Minibinder design against a bacterial HTH hxlR-type domain-containing protein

Target sequence: MRRYANSTSFKRSNCAVACTLDLIGDKWTLLIIRDMFFGKTRYKEFQDSEEGIPTNILTNRLRKLESAGLVAKSPYQKNPVRYEYRLTEAGRSLGPILKSIINWAGEYIPGVRRPKASQTRTTG

Starting binder, 69 residues: EEEKLSLKELRKEARKAFRKARRAYKISGFSKKQLKKLDKAIEKAEEEIDEDLKVQDILELFLIYMFDQ

A model of the two together, with the target as the first chain:
Amino acid sequence: MRRYANSTSFKRSNCAVACTLDLIGDKWTLLIIRDMFFGKTRYKEFQDSEEGIPTNILTNRLRKLESAGLVAKSPYQKNPVRYEYRLTEAGRSLGPILKSIINWAGEYIPGVRRPKASQTRTTG
Amino acid sequence: EEEKLSLKELRKEARKAFRKARRAYKISGFSKKQLKKLDKAIEKAEEEIDEDLKVQDILELFLIYMFDQ
């Protein structure tokens, strides 16, 4: 059941944060979205990520993202049929959220690599 | 992880990944202006490569620059 486009039913509440977490708030979904921003489009590419997403979870999350309108699935081969997964315009609008996560984690979580670009270049 | 790359290998692998990303965005219908912005973000990410990074770290830098202004 699609909740993004045609649903008036909310899983827990109509709070924007809660709704966002219901769509992308597990430990795997944003990593899939991250990988699509990196140009990955094929199932195996997502499966091969460093974090090691389990196959059943990957399959479920791709289906959920498609149902939510954040990801489009399209065939690129017919015999046998093989699919590519690409961010929609709505999915790409999550980019600034990912940027904020990376910057916040780099500043506040010990051991997270801090991109130089997130630092003010006051001392070089 | 067990497979730390040398700086030279890291730059080579990062360039492969960026070429793939650029192709994916072009297929997705990014305009010439949007691809130019993407190329600038890649250039900035490449300037920050050092031996302590993995390819994934470099791709995260690229993402930051893509959405930086």

The site on the target is a hydrophobic patch of Phe37, Phe38, Leu98 and Ile102, bordered by charged residues and a stretch running from Arg113 to Ala117. The binder's third helix lays Leu59, Leu63, Ile64 and Phe67 across the patch. From its first helix, Tyr25 rests on target Phe37 and Lys20 forms a salt bridge with target Glu45.

All structures and effects described here are computed predictions, not measurements, and real binding may differ. Each mutant is built on the best design so far, called the baseline, and compared with it. Residues below belong to the binder unless marked as the target's.

1. Our model suggests that Lys54→Thr with Leu61→Met greatly enhances recognition of the target. Loop position 54 gives up its salt bridge to target Glu50, while Met61, in the third helix, lies against target Pro115 as leucine does. Elsewhere, Arg23 gains a salt bridge to target Glu84 and Asp68 loses one to target Lys99. Flexible methionine may let the binder settle differently, but neither substitution can be credited alone. Both enter the baseline.

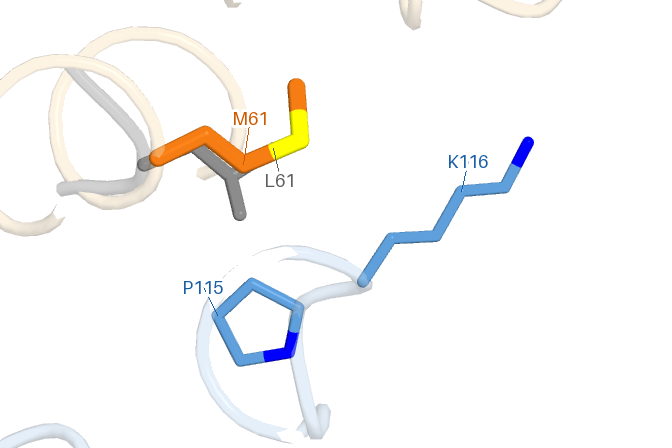
Leu61→Met beside target Pro115 and Lys116, with the old side chain gray, the new one orange and target residues blue. Each close-up shows one of several predicted models, with close polar atoms joined by dashes; a bond that most other predictions lack is treated as absent in the text.

2. Against the target, the Ile27→Glu, Gln56→Met form is predicted to perform worse than the baseline. Met56, in the third helix, makes fuller contact with target Arg34 and Phe38. Glu27, in the first, pairs with target Arg86 but sits near the like charge of target Glu84, which loses its bridge to Arg23. Ser28 also lets go of target Leu87. Repulsion may outweigh the new contacts, and neither substitution is kept.

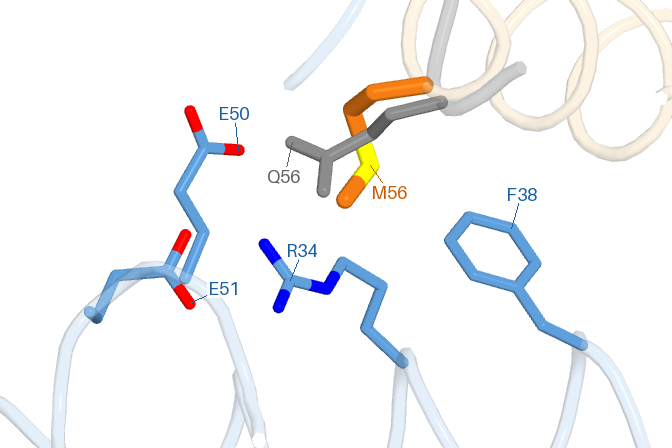
Gln56→Met with target Arg34, Phe38, Glu50 and Glu51.

3. The Glu1→Asn, Tyr25→Trp variant may well bind less tightly than the baseline, according to the prediction. Position 1 has no lasting target contact, and tryptophan preserves tyrosine's packing and backbone hydrogen bond with target Phe37. However, Arg23 and Ile27 lose touch with target Glu84, perhaps because the larger ring nudges the first helix. The baseline stands.

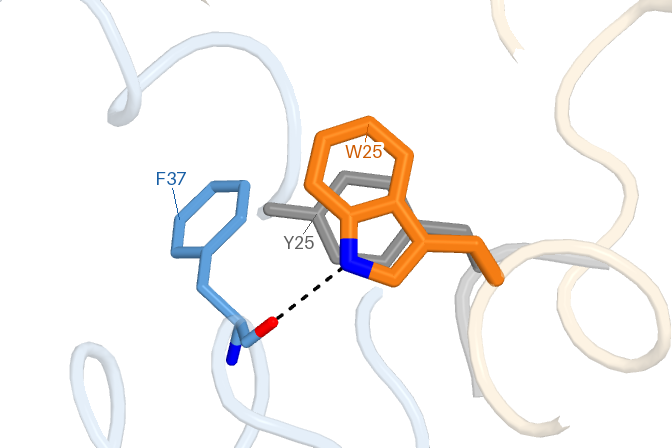
Tyr25→Trp next to target Phe37.

4. With Phe62→Met and Ile64→Val, predicted binding goes up. Position 62 only grazes target Phe37 in either form. The smaller Val64 holds on to target Lys99 and Ile102 but no longer rests on target Pro115 and Ala117, while Glu60 gains contact with target Phe38. Less bulk may help seat the third helix, though the contacts offer no clear explanation. Both substitutions are carried forward.

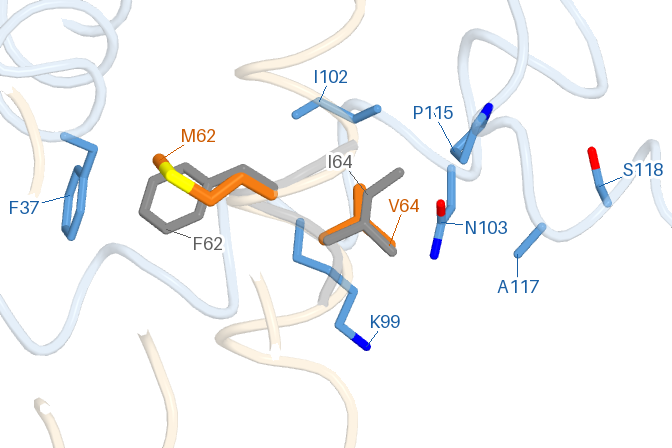
Ile64→Val and Phe62→Met with target Phe37, Lys99, Ile102, Pro115 and Ala117.

5. The expected effect of Glu1→Asn, Glu2→Gln and Asp68→Glu is that binding gets neither stronger nor weaker. The first two positions make no persistent contact before or after, and position 68 loses only a glancing touch on target Lys99. The chain ends seem to contribute little here, and the baseline is unchanged.

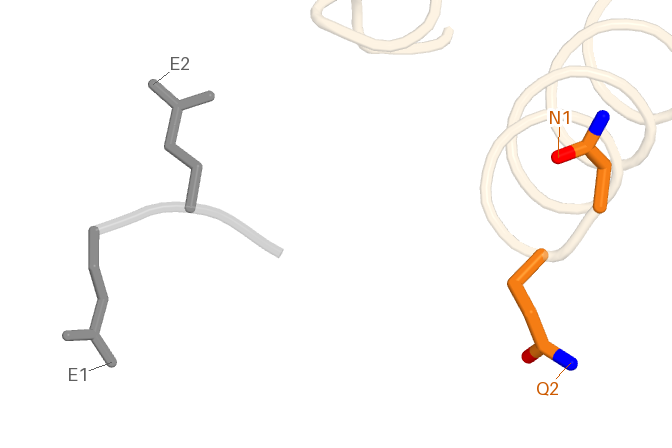
Glu2→Gln and Glu1→Asn, with the old binder laid onto the new pose and no target residue near enough to draw.

6. Our model suggests that Glu1→Asn with Gln56→Met leaves recognition about the same. Position 1 stays free. Met56 keeps glutamine's contact with target Phe38 and adds target Arg34, but Tyr25 loses its hydrogen bond to target Phe37. Gain and loss may cancel, and the mutant is set aside.

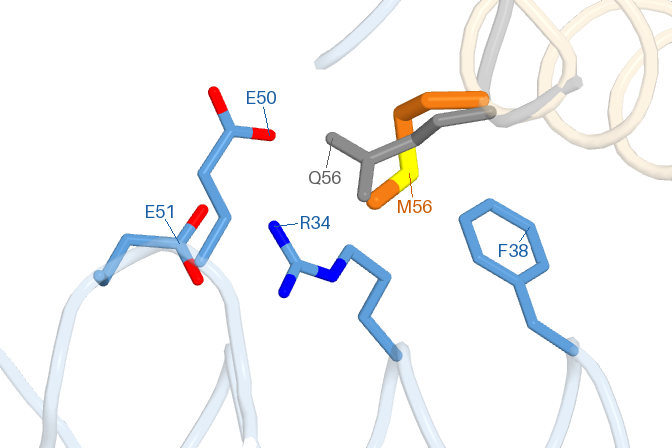
Gln56→Met among target Arg34, Phe38, Glu50 and Glu51.

7. The Ala24→Asn, Ile27→Glu form is computed to perform worse than the baseline. Asn24 sits against target Gly39 as alanine does. Glu27 turns a marginal contact with target Arg86 into a salt bridge, yet Arg23 again parts from target Glu84, and Ser28 from target Leu87. The resemblance to mutant 2 suggests that an acid at 27 unsettles its neighbors. Neither substitution is retained.

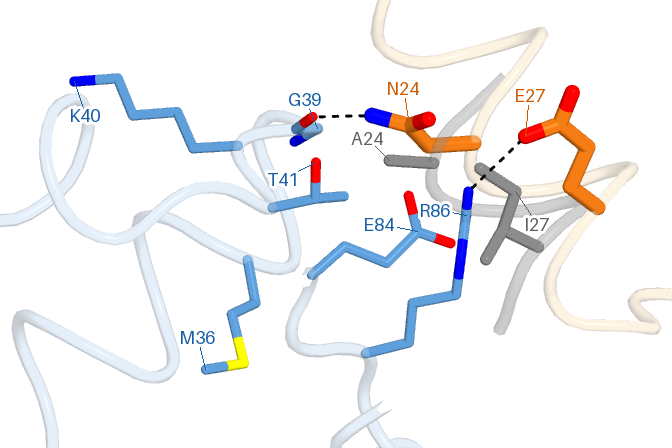
Ala24→Asn and Ile27→Glu near target Gly39, Glu84 and Arg86.

8. As modelled, the Glu48→Trp, Phe67→Met variant may well bind as tightly as the baseline. Trp48, in the second helix, extends glutamate's contact with target Lys116 to target Ala117. Met67 covers the same target residues as phenylalanine (Phe37, Gly95, Pro96 and Lys99), so an aromatic ring may be dispensable there. The baseline stays.

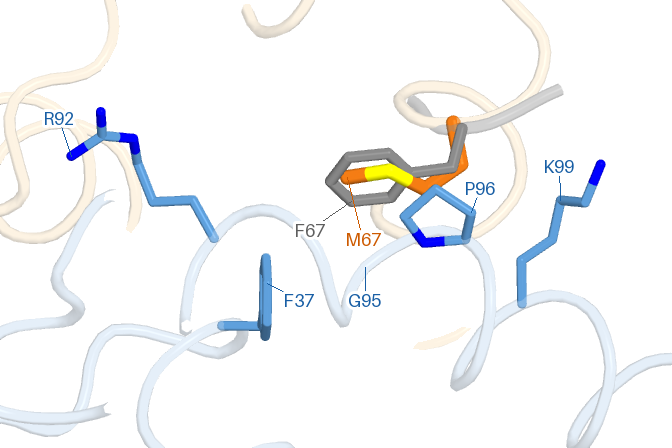
Phe67→Met with target Phe37, Gly95, Pro96 and Lys99.

9. With Val64→Arg and Phe67→Ile, predicted binding drops sharply, and the binder can no longer be placed reliably. In the baseline, Val64 lies on target Lys99 and Ile102, and Phe67 on the adjoining surface. A long, charged arginine probably fits poorly there, and branched isoleucine may lack the reach of phenylalanine or methionine. Their effects cannot be separated, and both are dropped.

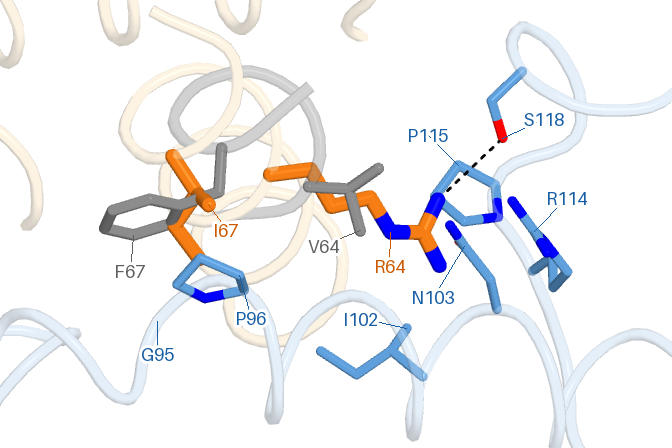
Val64→Arg and Phe67→Ile with target Gly95, Pro96, Ile102 and Pro115.

10. The expected effect of Ser28→Ala and Gln56→Asp is little change in binding. Lacking a hydroxyl, Ala28 loses the hydrogen bond to target Leu87, though its backbone still bonds to target Arg92. Asp56 stays on target Phe38 and adds a salt bridge to target Lys40, possibly offsetting both that loss and the broken bridge from Arg23 to target Glu84. Neither substitution is adopted.

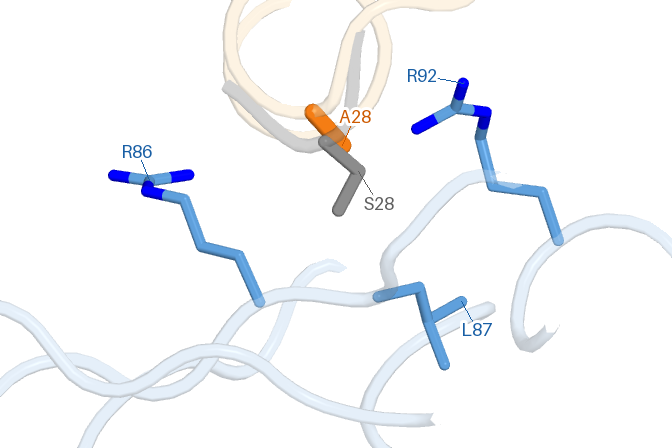
Ser28→Ala beside target Arg86, Leu87 and Arg92.

11. Our model suggests that Glu1→Asn, Ala24→Asn and Tyr25→Trp together hardly affect recognition. Asn1 is unengaged, while positions 24 and 25 keep their contacts with target Gly39 and Phe37. Ala21 gains target Phe38, but the first helix loses its links to target Glu84 and Leu87. The contacts do not explain why this combination is tolerated when mutant 3 is not. The baseline remains.

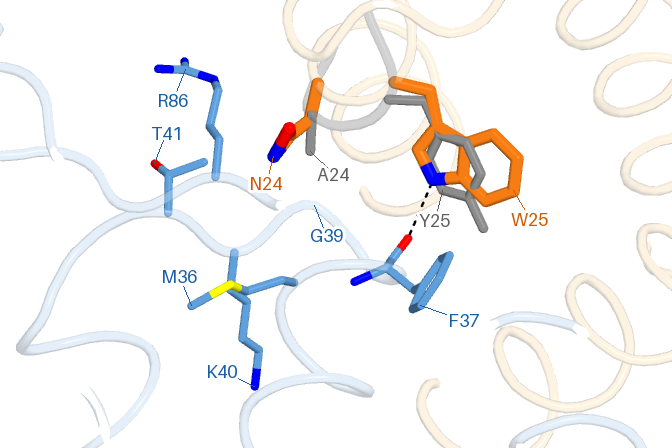
Ala24→Asn and Tyr25→Trp near target Phe37, Gly39 and Arg86.

12. Against the target, the Glu48→Trp, Gln56→Asn, Met61→Glu form is predicted to outperform the baseline. Where methionine only rests on target Pro115, Glu61 also pairs with target Arg113 and accepts hydrogen bonds from the backbone of target Lys116 and Ala117. Trp48 reaches target Ala117, Asn56 adds a hydrogen bond to target Glu50, and Glu60 now bridges to target Arg113. A carboxylate seems well suited to this basic stretch, although its share of the gain is not isolated. All three join the baseline.

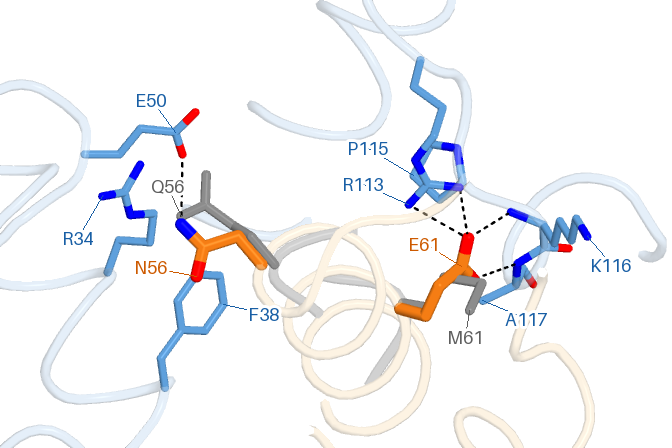
Met61→Glu and Gln56→Asn with target Phe38, Glu50, Arg113, Pro115, Lys116 and Ala117.

13. The Gly29→Asn, Glu60→Arg variant is predicted to bind far less tightly than the baseline, with no dependable placement on the target. Gly29, in a loop, only brushes target Arg92, whereas Glu60 lies on target Ile102 and pairs with target Arg113. Reversing that charge plausibly turns attraction into repulsion, though losing glycine's flexibility could also matter. Both are discarded.

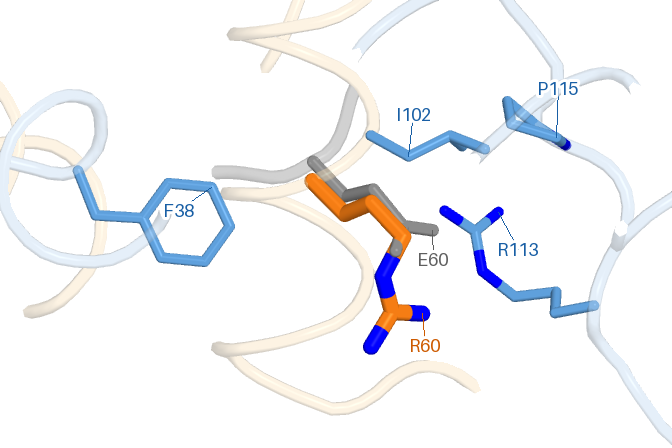
Glu60→Arg laid onto the earlier pose, with target Phe38, Ile102, Arg113 and Pro115.

14. With Tyr25→Phe, Ile27→Glu and Asn56→Met, computed binding falls steeply and the binder shifts position. Phe25 and Met56 still pack but cannot make the former hydrogen bonds to target Phe37 and Glu50. Glu27 once more pairs with target Arg86 while the links to target Glu84 and Leu87 disappear. These polar contacts may jointly hold the binder in register. The baseline is kept.

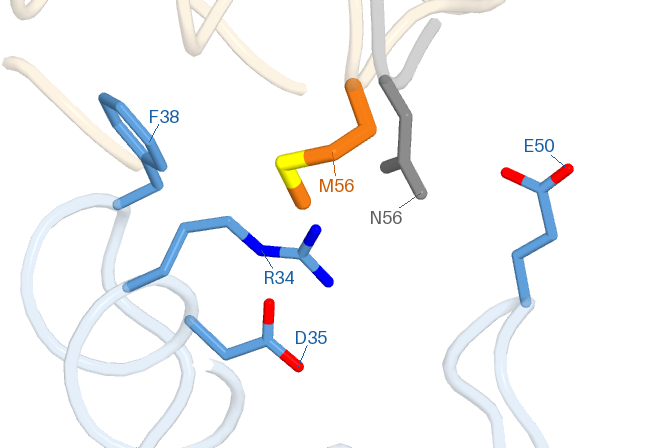
Asn56→Met with target Arg34, Asp35, Phe38 and Glu50.

15. The expected effect of Ile27→Met and Glu61→Met is much weaker binding. Met61 retains only target Pro115, giving up the salt bridge and backbone hydrogen bonds. Met27 keeps target Arg86 but not target Glu84, and Arg23 and Ser28 lose their links to target Glu84 and Leu87. This fits an important role for Glu61, but both regions are disturbed at once. Neither substitution is kept.

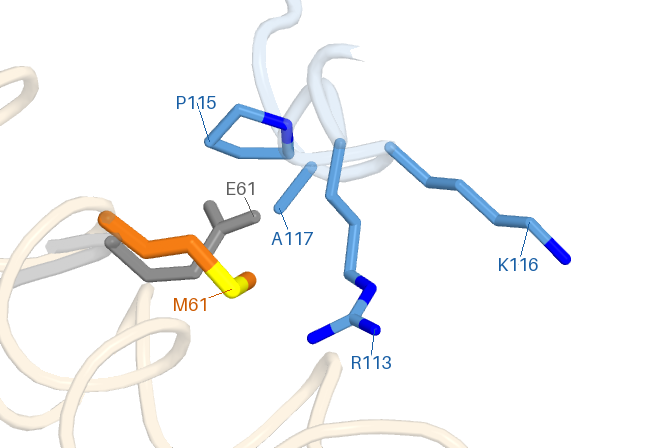
Glu61→Met beside target Arg113, Pro115, Lys116 and Ala117.

16. Our model suggests that Glu1→Asn with Leu63→Glu severely hinders recognition, leaving the bound arrangement uncertain. Glu1 merely skims target Glu50, and its replacement is tolerated in several earlier mutants. Leu63 nestles among target Phe37, Phe38, Leu98 and Lys99, so the cost of burying a charge there is the likelier cause. The mutant is dropped.

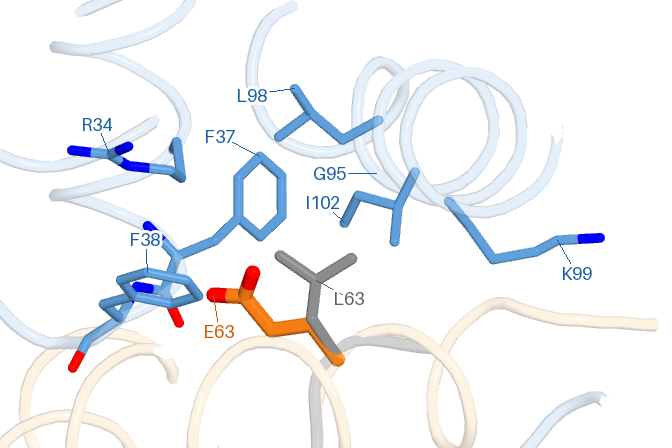
Leu63→Glu laid onto the earlier pose, with target Phe37, Phe38, Leu98, Lys99 and Ile102.

17. The Lys20→Gly, Tyr25→Phe, Leu59→Phe form is predicted to perform far worse than the baseline. Gly20 forfeits the salt bridge to target Glu45 and may loosen the first helix, while Phe25 lacks the hydroxyl that bonds to target Phe37. Phe59 stays on target Phe38, but neighboring Glu60 loses its bridge to target Arg113. Any of the three could contribute, and none is carried forward.

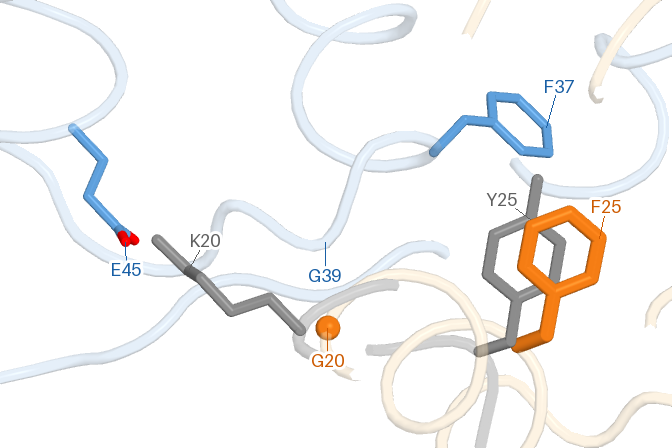
Tyr25→Phe and Lys20→Gly with target Phe37, Gly39 and Glu45.

The best design overall is mutant 12, predicted to bind far better than the start and modelled with a confident interface. It carries Glu48→Trp, Lys54→Thr, Gln56→Asn, Leu61→Glu, Phe62→Met and Ile64→Val.

Final binder: EEEKLSLKELRKEARKAFRKARRAYKISGFSKKQLKKLDKAIEKAEEWIDEDLTVNDILEEMLVYMFDQ

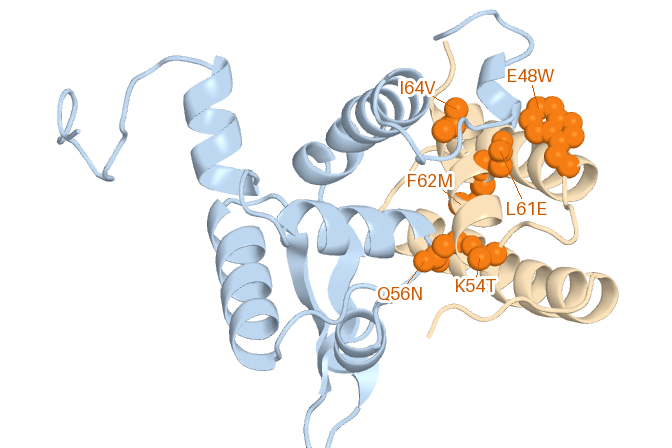
The final complex, with the target pale blue, the binder pale orange and side chains that differ from the start as orange spheres.

The predictions favor a nonpolar face on the third helix covering the target's hydrophobic patch: leucine at 59 and 63, a compact residue such as valine at 64, and phenylalanine or methionine at 67. Beside it, they favor acids at 57, 60 and 61 around target Arg113, with Glu61 also bonding to the backbone of target Lys116 and Ala117. On the first helix, the preferred arrangement has Lys20 and Arg23 facing target Glu45 and Glu84, isoleucine at 27, and the hydroxyls of Tyr25 and Ser28 reaching the target backbone. Position 56 and the chain ends appear more tolerant.

The substitutions to avoid, each inferred from combined changes, are a charge at 63 or 64, a positive residue at 60, glutamate at 27, and removal of the polar groups at 20, 25 or 61. A new salt bridge appears to be of little value when neighboring contacts are lost along the way.